The target is a response regulator from Actinomycetes, or possibly one domain of it.

Target sequence: MTATPGRRLRIIIADDQASVRQGLELLLGALPDFDVVAAAADGRQAVDQVAEHHPDAILLDLHMPVMDGVEATRILTAEHPEVAIVVLTTYFDDASVLDALRGGARSYLTKDADRKDIAHALRAAADGLAVFDPRVHAALLSA

Starting binder sequence: MSKEEKELRKRREELAKKLIARFVEKNGREPSVKELAEIVEFAEAKRKIYKELGLEMPVEILLN

Co-folded model of the target and the binder:
Amino acid sequence: MTATPGRRLRIIIADDQASVRQGLELLLGALPDFDVVAAAADGRQAVDQVAEHHPDAILLDLHMPVMDGVEATRILTAEHPEVAIVVLTTYFDDASVLDALRGGARSYLTKDADRKDIAHALRAAADGLAVFDPRVHAALLSA
Amino acid sequence: MSKEEKELRKRREELAKKLIARFVEKNGREPSVKELAEIVEFAEAKRKIYKELGLEMPVEILLN
């Protein structure tokens, strides 16, 4: 296979649930082209970790303590516009999804996504493309 | 990247492959993020029980 280990995408994971952070680390760790360089338990930590590690992309939960993902998105877009923001959250029908997209998030997925879906979204976002779950697409059309 | 960081990554990748392979074997598909988080939560619960009993948890318990 022509996988490119020397071109690992550097990812930060931000989610307030330790089990989700650990599961995502394991899930992405099974892929040769990703490197999880840091993890954050809230939006403040997420912003700080991006500033420290300069990742290619961040997987960002919307509902976190201290600073939520919508606010984190706005700050990251303003301060680190080169970092692709991929929202990964529990629910599709949250007004916060639209607010995050308006704030600069590149893509949106739910936690029903598997390894393939996550990897596709991260690769596309790092290349400047948007990827939406089909359910998000339907919701955007109904708005 | 340090030599220790490379070795830790390799071990993590190997564990992740085993967990995903076990799930696929049992279910015929890859796990979602949600499902893998549940596996982690279950493993942590087992670790707490083993710790309270003064026992070390075998790796085989994580895979089951």
């Amino acid at each position: 296979m022509t996988a490119t280990p020397g071109r690992r995408l550097r990812i930060i994971i931000a989610d307030d649930q330790a089990s989700v952070r650990q599961g995502l680390e394991l899930l992405l760790g099974a892929l040769p082209d990703f490197d999880v360089v840091a993890a954050a338990a809230d939006g403040r930590q997420a912003v700080d970790q991006v500033a420290e590690h300069h990742p290619d992309a961040i997987l960002l939960d919307l509902h976190m303590p201290v600073m939520d993902g919508v606010e984190a998105t706005r700050i990251l877009t303003a301060e680190h516009p080169e970092v692709a923001i991929v929202v990964l959250t529990t629910y599709f029908d949250d007004a916060s999804v639209l607010d995050a997209l308006r704030g600069g998030a590149r893509s949106y997925l739910t936690k029903d996504a598997d390894r393939k879906d996550i990897a596709h979204a991260l690769r596309a976002a790092a290349d400047g493309l948007a990827v939406f779950d089909p359910r998000v697409h339907a919701a955007l059309l109904s708005a | 990247m340090s030599k220790e960081e490379k070795e830790l990554r390799k071990r993590r990748e190997e564990l992740a492959k085993k967990l995903i392979a076990r799930f696929v074997e049992k279910n015929g598909r890859e796990p979602s993020v949600k499902e893998l988080a549940e596996i982690v939560e279950f493993a942590e619960a087992k670790r707490k029980i083993y710790k309270e009993l003064g026992l070390e948890m075998p790796v085989e318990i994580l895979l089951n």

All structures and outcomes here were computed, so better and worse refer to predicted interfaces rather than measured affinities.

## Trial 1

Versus the starting design, a binder with glycine in place of Ala16 and isoleucine in place of Val33 was predicted to bind better. Position 33, in the binder's second helix, had rested against the target's Leu24, Leu88, Lys111 and Ile118, with backbone hydrogen bonds to Lys111 and Ala113. Isoleucine kept those bonds and added packing against Leu27 and Ala113, while giving up Leu88. In the first helix, Gly16 only grazed the target's Leu26, where alanine had met both Leu26 and Ala30. A fuller fit in the hydrophobic pocket at 33 seemed the likelier benefit, though neither mutation was tested alone. Both were carried forward as the running best.

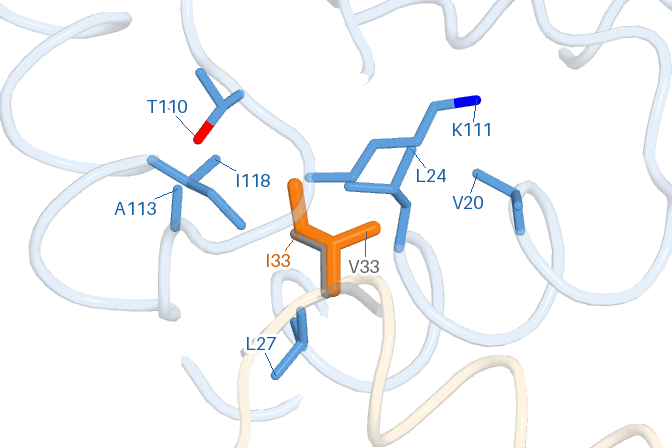
Isoleucine in place of Val33 among the target's Leu24, Leu27, Lys111 and Ile118, with the old side chain gray, the new one orange and target residues blue. Dashes in these pictures mark polar contacts in a single prediction; the text follows the consensus of the predictions, so the two can differ.

## Trial 2

With lysine in place of Arg9, tyrosine in place of Leu19 and tryptophan in place of Leu36, the binder was predicted to underperform the running best by a wide margin. No reliable bound arrangement emerged, and the mutations were dropped. Arg9 had formed a salt bridge with the target's Asp35, and Leu19 had only brushed Leu26. Leu36 had lain against Gly23 and Leu27 on a target helix. A glycine lets a neighboring helix approach closely, so tryptophan may have been too bulky there, but the other mutations could also have contributed.

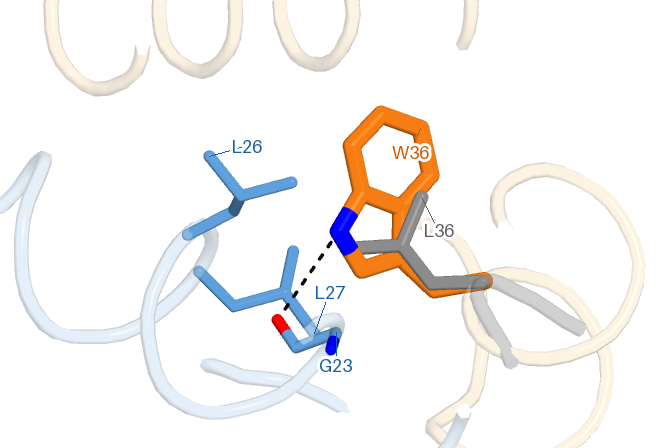
Tryptophan in place of Leu36, beside the target's Gly23, Leu26 and Leu27.

## Trial 3

The expected effect on affinity of lysine in place of Glu30, leucine in place of Ile33 and aspartate in place of Glu41 was strongly detrimental. The complex could not be modelled with confidence, and none was kept. Lysine put a positive charge where the binder's loop had paired with the target's Arg115. Leucine moved the branch point of the side chain in the pocket at 33, and aspartate shortened a residue that had hydrogen bonded to the target's Ser19. Any of these could have mattered.

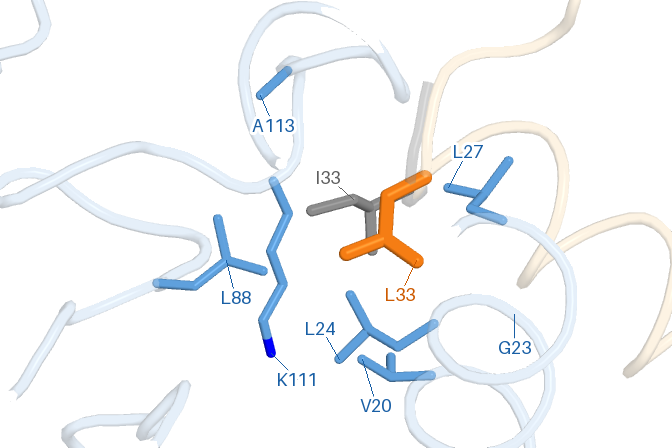
Leucine in place of Ile33, with the target's Leu24, Leu27, Leu88 and Lys111.

## Trial 4

Methionine in place of Lys17, phenylalanine in place of Ile33 and asparagine in place of Val40 were tried together: predicted binding deteriorated sharply versus the running best. The binder found no dependable position on the target, and the set was discarded. Lys17 had touched the target's Ala30, and Val40 had sat against Ser19 and Gln22. A rigid aromatic ring may have overfilled the pocket at 33, while asparagine removed a nonpolar contact and is less suited to a helix. The trial could not separate these explanations.

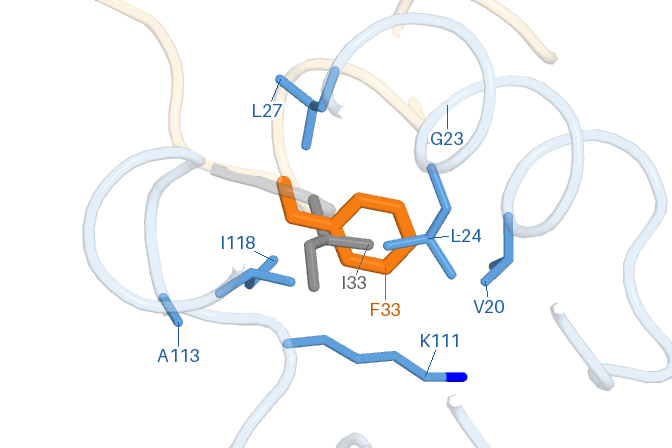
Phenylalanine in place of Ile33, among the target's Leu24, Leu27, Ala113 and Ile118.

## Trial 5

Versus the running best, the binder with threonine in place of Glu30 was predicted to bind far worse. This mutation alone left the placement of the binder uncertain, and it was not kept. Glutamate had lain against the target's Asp114 and made a salt bridge with Arg115. Threonine is neutral and probably too short to reach that arginine, and its branching may also have disturbed the loop leading into the second helix.

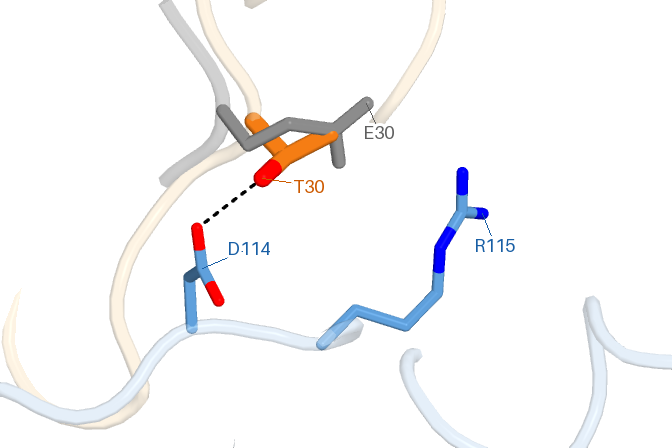
Threonine in place of Glu30, near the target's Asp114 and Arg115.

## Trial 6

A variant with leucine in place of Gly16, leucine in place of Lys34 and glutamate in place of Leu36 was assessed, and in the prediction it fell far short of the running best. It gave no trustworthy complex and was set aside. Lys34 had packed against the target's Lys111 and shared a backbone hydrogen bond with it. Leucine could in principle keep that bond, but removed a positive charge near the target's Asp112. Leu16 added bulk beside the target's Leu26, and Glu36 brought a charge to the nonpolar patch at Gly23 and Leu27. Burying that charge was a plausible cost, though it was not isolated.

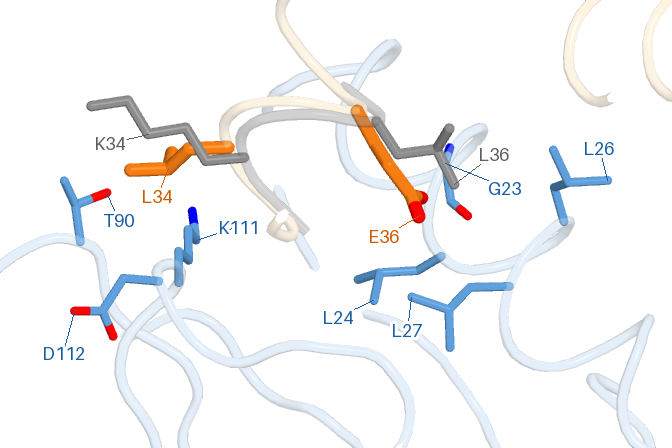
Glutamate in place of Leu36 and leucine in place of Lys34, with the target's Gly23, Leu27, Lys111 and Asp112.

## Trial 7

For histidine in place of Leu19 with glutamine in place of Ser32, the computed effect on affinity was severely detrimental. No convincing binding mode remained, and the running best stood. Ser32 had sat against the target's Asp112, just before the binder's second helix. Serine often caps the start of a helix, and a longer glutamine might have lost that role or crowded the target's loop. Leu19 had hardly touched the target, so any harm from histidine may have come through the binder's own fold.

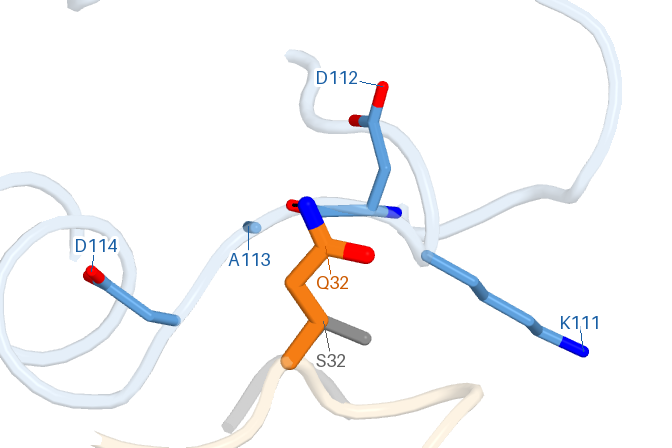
Glutamine in place of Ser32, beside the target's loop from Lys111 to Asp114.

## Trial 8

With glutamine in place of Glu30, modelled binding deteriorated versus the running best. Glutamine still lay against the target's Asp114, but the salt bridge to Arg115 became a hydrogen bond, and the binder's Ile33 lost contact with the target's Leu27. The decline was milder than with threonine. Together, these single mutations suggested that glutamate's length preserved the contact and its negative charge strengthened it. Glu30 stayed.

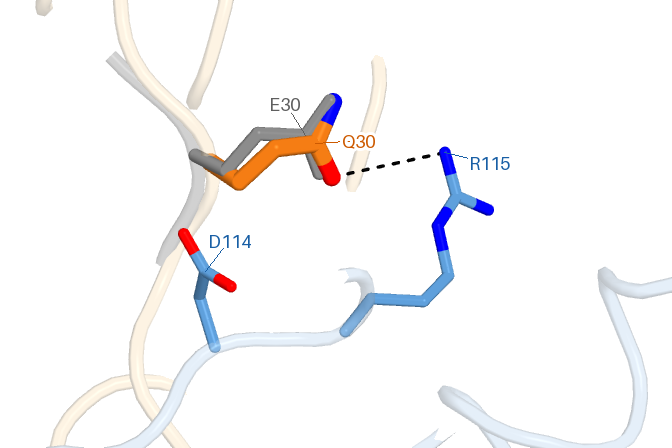
Glutamine in place of Glu30, with the target's Asp114 and Arg115.

## Trial 9

Compared with the running best, the binder with methionine in place of Leu36 was predicted to bind better. Methionine kept the contacts with the target's Gly23 and Leu27 and extended to Leu26, which the binder's Arg12 now also met. A flexible, unbranched, nonpolar side chain probably lay along this helix surface more comfortably than leucine had. As the only mutation, Met36 could take the credit, and it joined the running best.

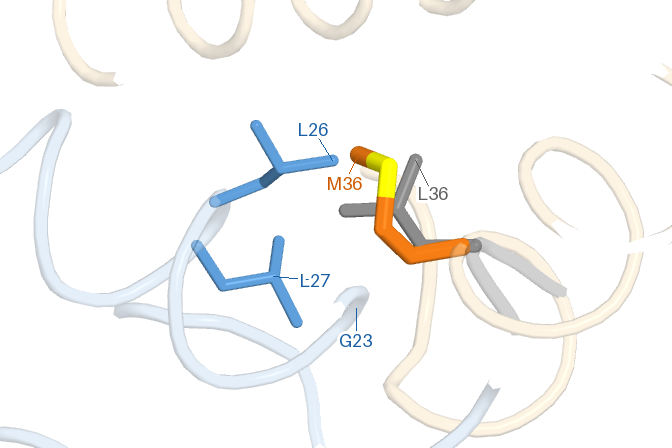
Methionine in place of Leu36, against the target's Gly23, Leu26 and Leu27.

## Trial 10

Carrying lysine in place of Arg9, arginine in place of Lys34 and glycine in place of Ala45, the binder was predicted to perform much like the running best. Lys9 kept the salt bridge to the target's Asp35 and no longer sat close to the similarly charged Arg8. Arg34 preserved the contacts with the target's Lys111 and added a salt bridge to Asp112. Position 45 had no lasting target contact either way, and the binder's Leu15 lost its hold on the target's Leu26. The more favorable charge pairing brought no net gain, and nothing was carried forward.

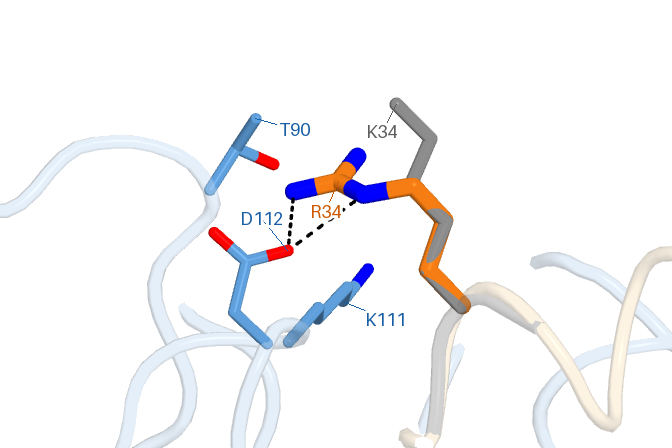
Arginine in place of Lys34, near the target's Thr90, Lys111 and Asp112.

## Trial 11

From arginine in place of Lys34, alanine in place of Glu41 and methionine in place of Glu44, little effect on affinity was expected. Arg34 again paired with the target's Asp112. Ala41 lost the hydrogen bond and most of the contact with the target's Ser19, while Met44 settled against that serine, where Glu44 had only skimmed Gln22. Gains and losses may have cancelled, but the hydrogen bond from 41 appeared dispensable in this combination. The running best was unchanged.

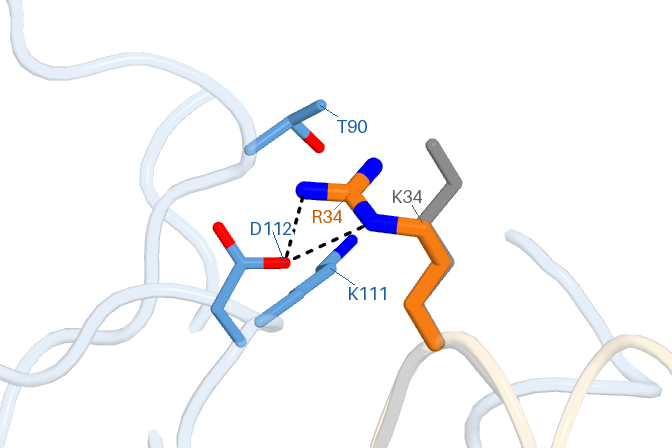
Arginine in place of Lys34, beside the target's Lys111 and Asp112.

## Trial 12

Methionine in place of Arg12, isoleucine in place of Val24 and isoleucine in place of Val59 came next: predicted binding held roughly steady versus the running best. Arg12 had formed a salt bridge with the target's Glu25 and packed against Leu26, whereas methionine kept only a faint contact with Leu26. The binder's Ile24 just reached the target's Arg115, against which Glu30 now also packed, and position 59 made no consistent contact. The salt bridge from 12 therefore seemed to contribute little, unless the other changes offset its loss. These mutations were not adopted.

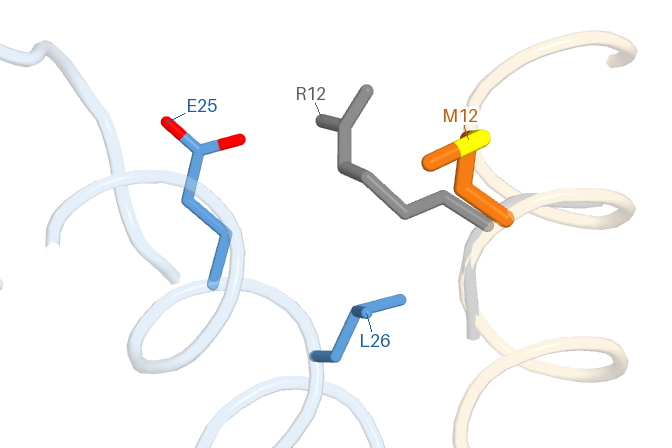
Methionine in place of Arg12, near the target's Glu25 and Leu26.

## Trial 13

Versus the running best, a binder with methionine in place of Arg12, proline in place of Lys17 and arginine in place of Lys34 was predicted to bind better. Arg34 made its salt bridge to the target's Asp112, Met12 lightly touched Gln22 and Leu26, and Pro17 gave up lysine's contact with Ala30. Contacts changed along the first helix. The binder's Arg9 switched from the target's Asp35 to Glu25, Glu13 left Gly29 and approached the similarly charged Glu25, and Leu15 came away from Leu26.

Proline tends to bend a helix and may have caused this shift. However, Met12 and Arg34 had each appeared only in other combinations, both roughly neutral, so no single mutation could be credited, and the contacts did not fully explain the gain. All three were carried forward.

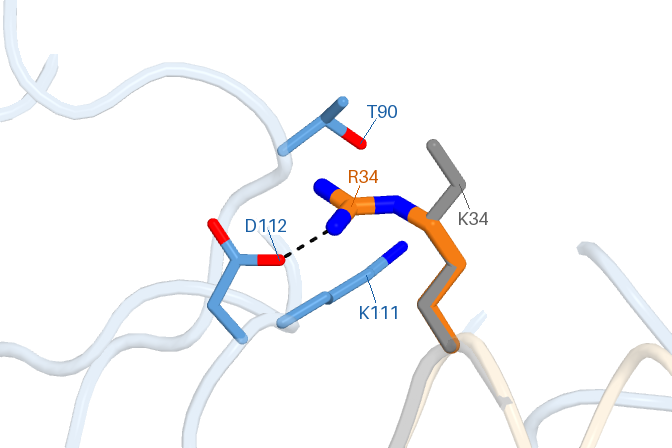
Arginine in place of Lys34, with the target's Thr90, Lys111 and Asp112.

## Trial 14

With methionine in place of Glu13, glutamate in place of Ile20 and arginine in place of Ile33, the binder was computed to underperform the running best badly. It could not be placed reliably, and the mutations were dropped. Ile20 had rested on the target's Leu27, and Ile33 had filled the pocket lined by Leu24, Leu88, Ala113 and Ile118. Putting charges at both nonpolar sites probably outweighed any relief from removing the binder's Glu13 beside the target's Glu25.

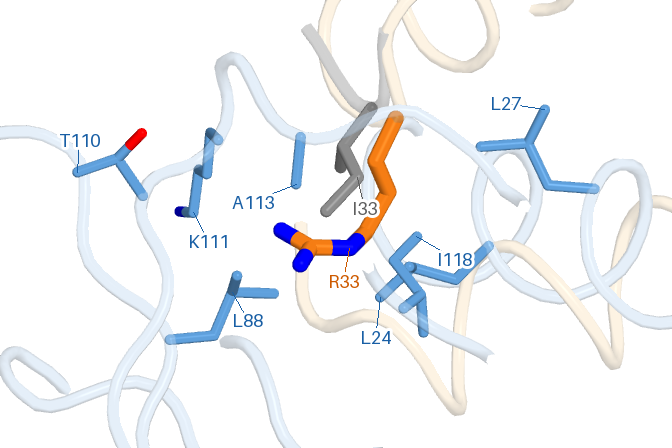
Arginine in place of Ile33, with the variant laid onto the earlier design's pose, among the target's Leu24, Leu27, Leu88 and Ile118.

## Trial 15

The predicted effect on affinity of lysine in place of Glu13 and histidine in place of Arg34 was negligible. Lys13 removed the pairing of like charges with the target's Glu25, but made only glancing contacts with Gln22, Glu25 and Leu26. His34 kept the backbone hydrogen bond to the target's Lys111, while losing the packing there and the salt bridge to Asp112. Either the mutations offset each other or neither side chain mattered much. The running best stayed as it was.

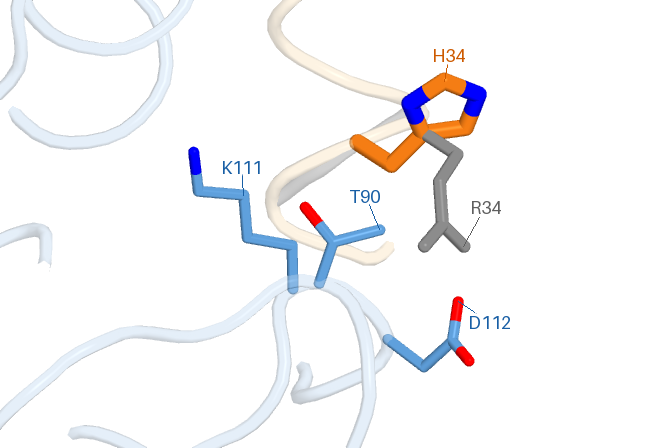
Histidine in place of Arg34, near the target's Lys111 and Asp112.

## Trial 16

Glutamine in place of Ile20 was combined with leucine in place of Met36: modelled binding deteriorated greatly versus the running best. Gln20 only brushed the target's Leu26, Leu27 and Arg115, where isoleucine had packed against Leu27. Leu36 met the same target residues as methionine had. Elsewhere, the binder's Glu30 lost the target's Asp114, Val40 lost Gln22 and Glu13 moved away from Glu25, while Glu5 paired with Arg21 and Leu8 met Gln22. The binder thus seemed to have shifted. Leucine at 36 had already ranked below methionine, and a polar residue at 20 probably added to the cost. Neither was kept.

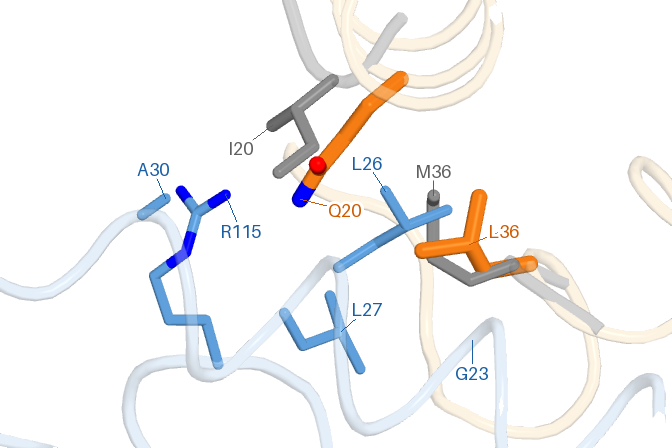
Leucine in place of Met36 and glutamine in place of Ile20, with the target's Gly23, Leu26, Leu27 and Arg115.

## Trial 17

Against the running best, the binder with valine in place of Ile20 was predicted to bind worse. Valine lost the contact with the target's Leu27 and only grazed Arg115. It is nonpolar and branched like isoleucine but one carbon smaller, which suggested that position 20 needed reach as well as hydrophobicity. Ile20 was retained.

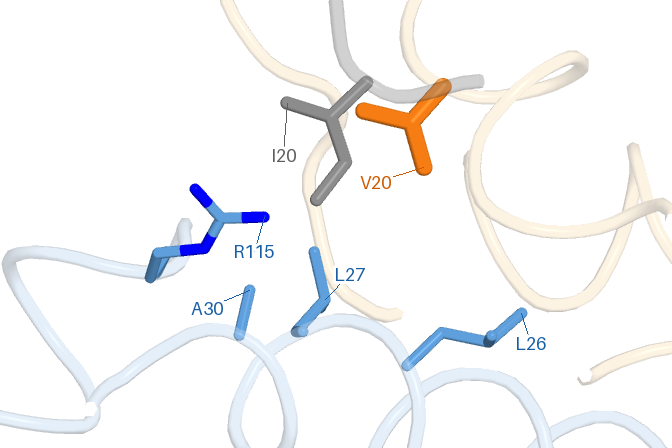
Valine in place of Ile20, near the target's Leu27 and Arg115.

## The final design

The best design overall came from trial 13. It had a confidently modelled interface and was predicted to bind far better than the start. It carried Met12, Gly16, Pro17, Ile33, Arg34 and Met36.

Final binder sequence: MSKEEKELRKRMEELGPKLIARFVEKNGREPSIREMAEIVEFAEAKRKIYKELGLEMPVEILLN

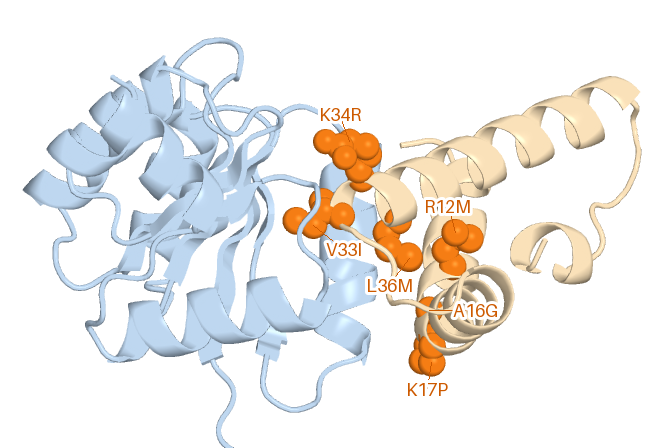
The whole final complex, with the target pale blue, the binder pale orange and the side chains that differ from the start as orange spheres.

## What the predictions favor

The predictions favored an interface built on the binder's second helix and the loop before it. At position 33 they favored isoleucine, set among the target's Leu24, Leu88, Ala113 and Ile118, with the backbone at 33 and 34 hydrogen bonded to the target's loop at Lys111 and Ala113. Variants with leucine, phenylalanine or arginine at 33 all fared far worse, though always alongside other mutations.

Single mutations gave the clearest preferences: flexible, nonpolar methionine at 36 over the target's Gly23, Leu26 and Leu27; glutamate at 30 for its length and charge toward Arg115; and isoleucine at 20, large enough to reach Leu27. The predictions argued against neutral replacements at 30 and a smaller residue at 20. With less certainty, they also argued against polar or charged residues at 20, tryptophan or glutamate at 36, and a longer side chain at 32.

Farther along the helix, the binder's Ala37, Val40 and Glu41 covered the target around Ser19, Val20 and Gln22, although the hydrogen bond from 41 appeared replaceable. Arginine at 34 paired with the target's Asp112, but lysine and histidine were also accommodated, and positions 9, 12 and 13 tolerated change. Overall, the predictions favored preserving the close nonpolar fit and the Glu30 salt bridge over adding charge pairs at the edges.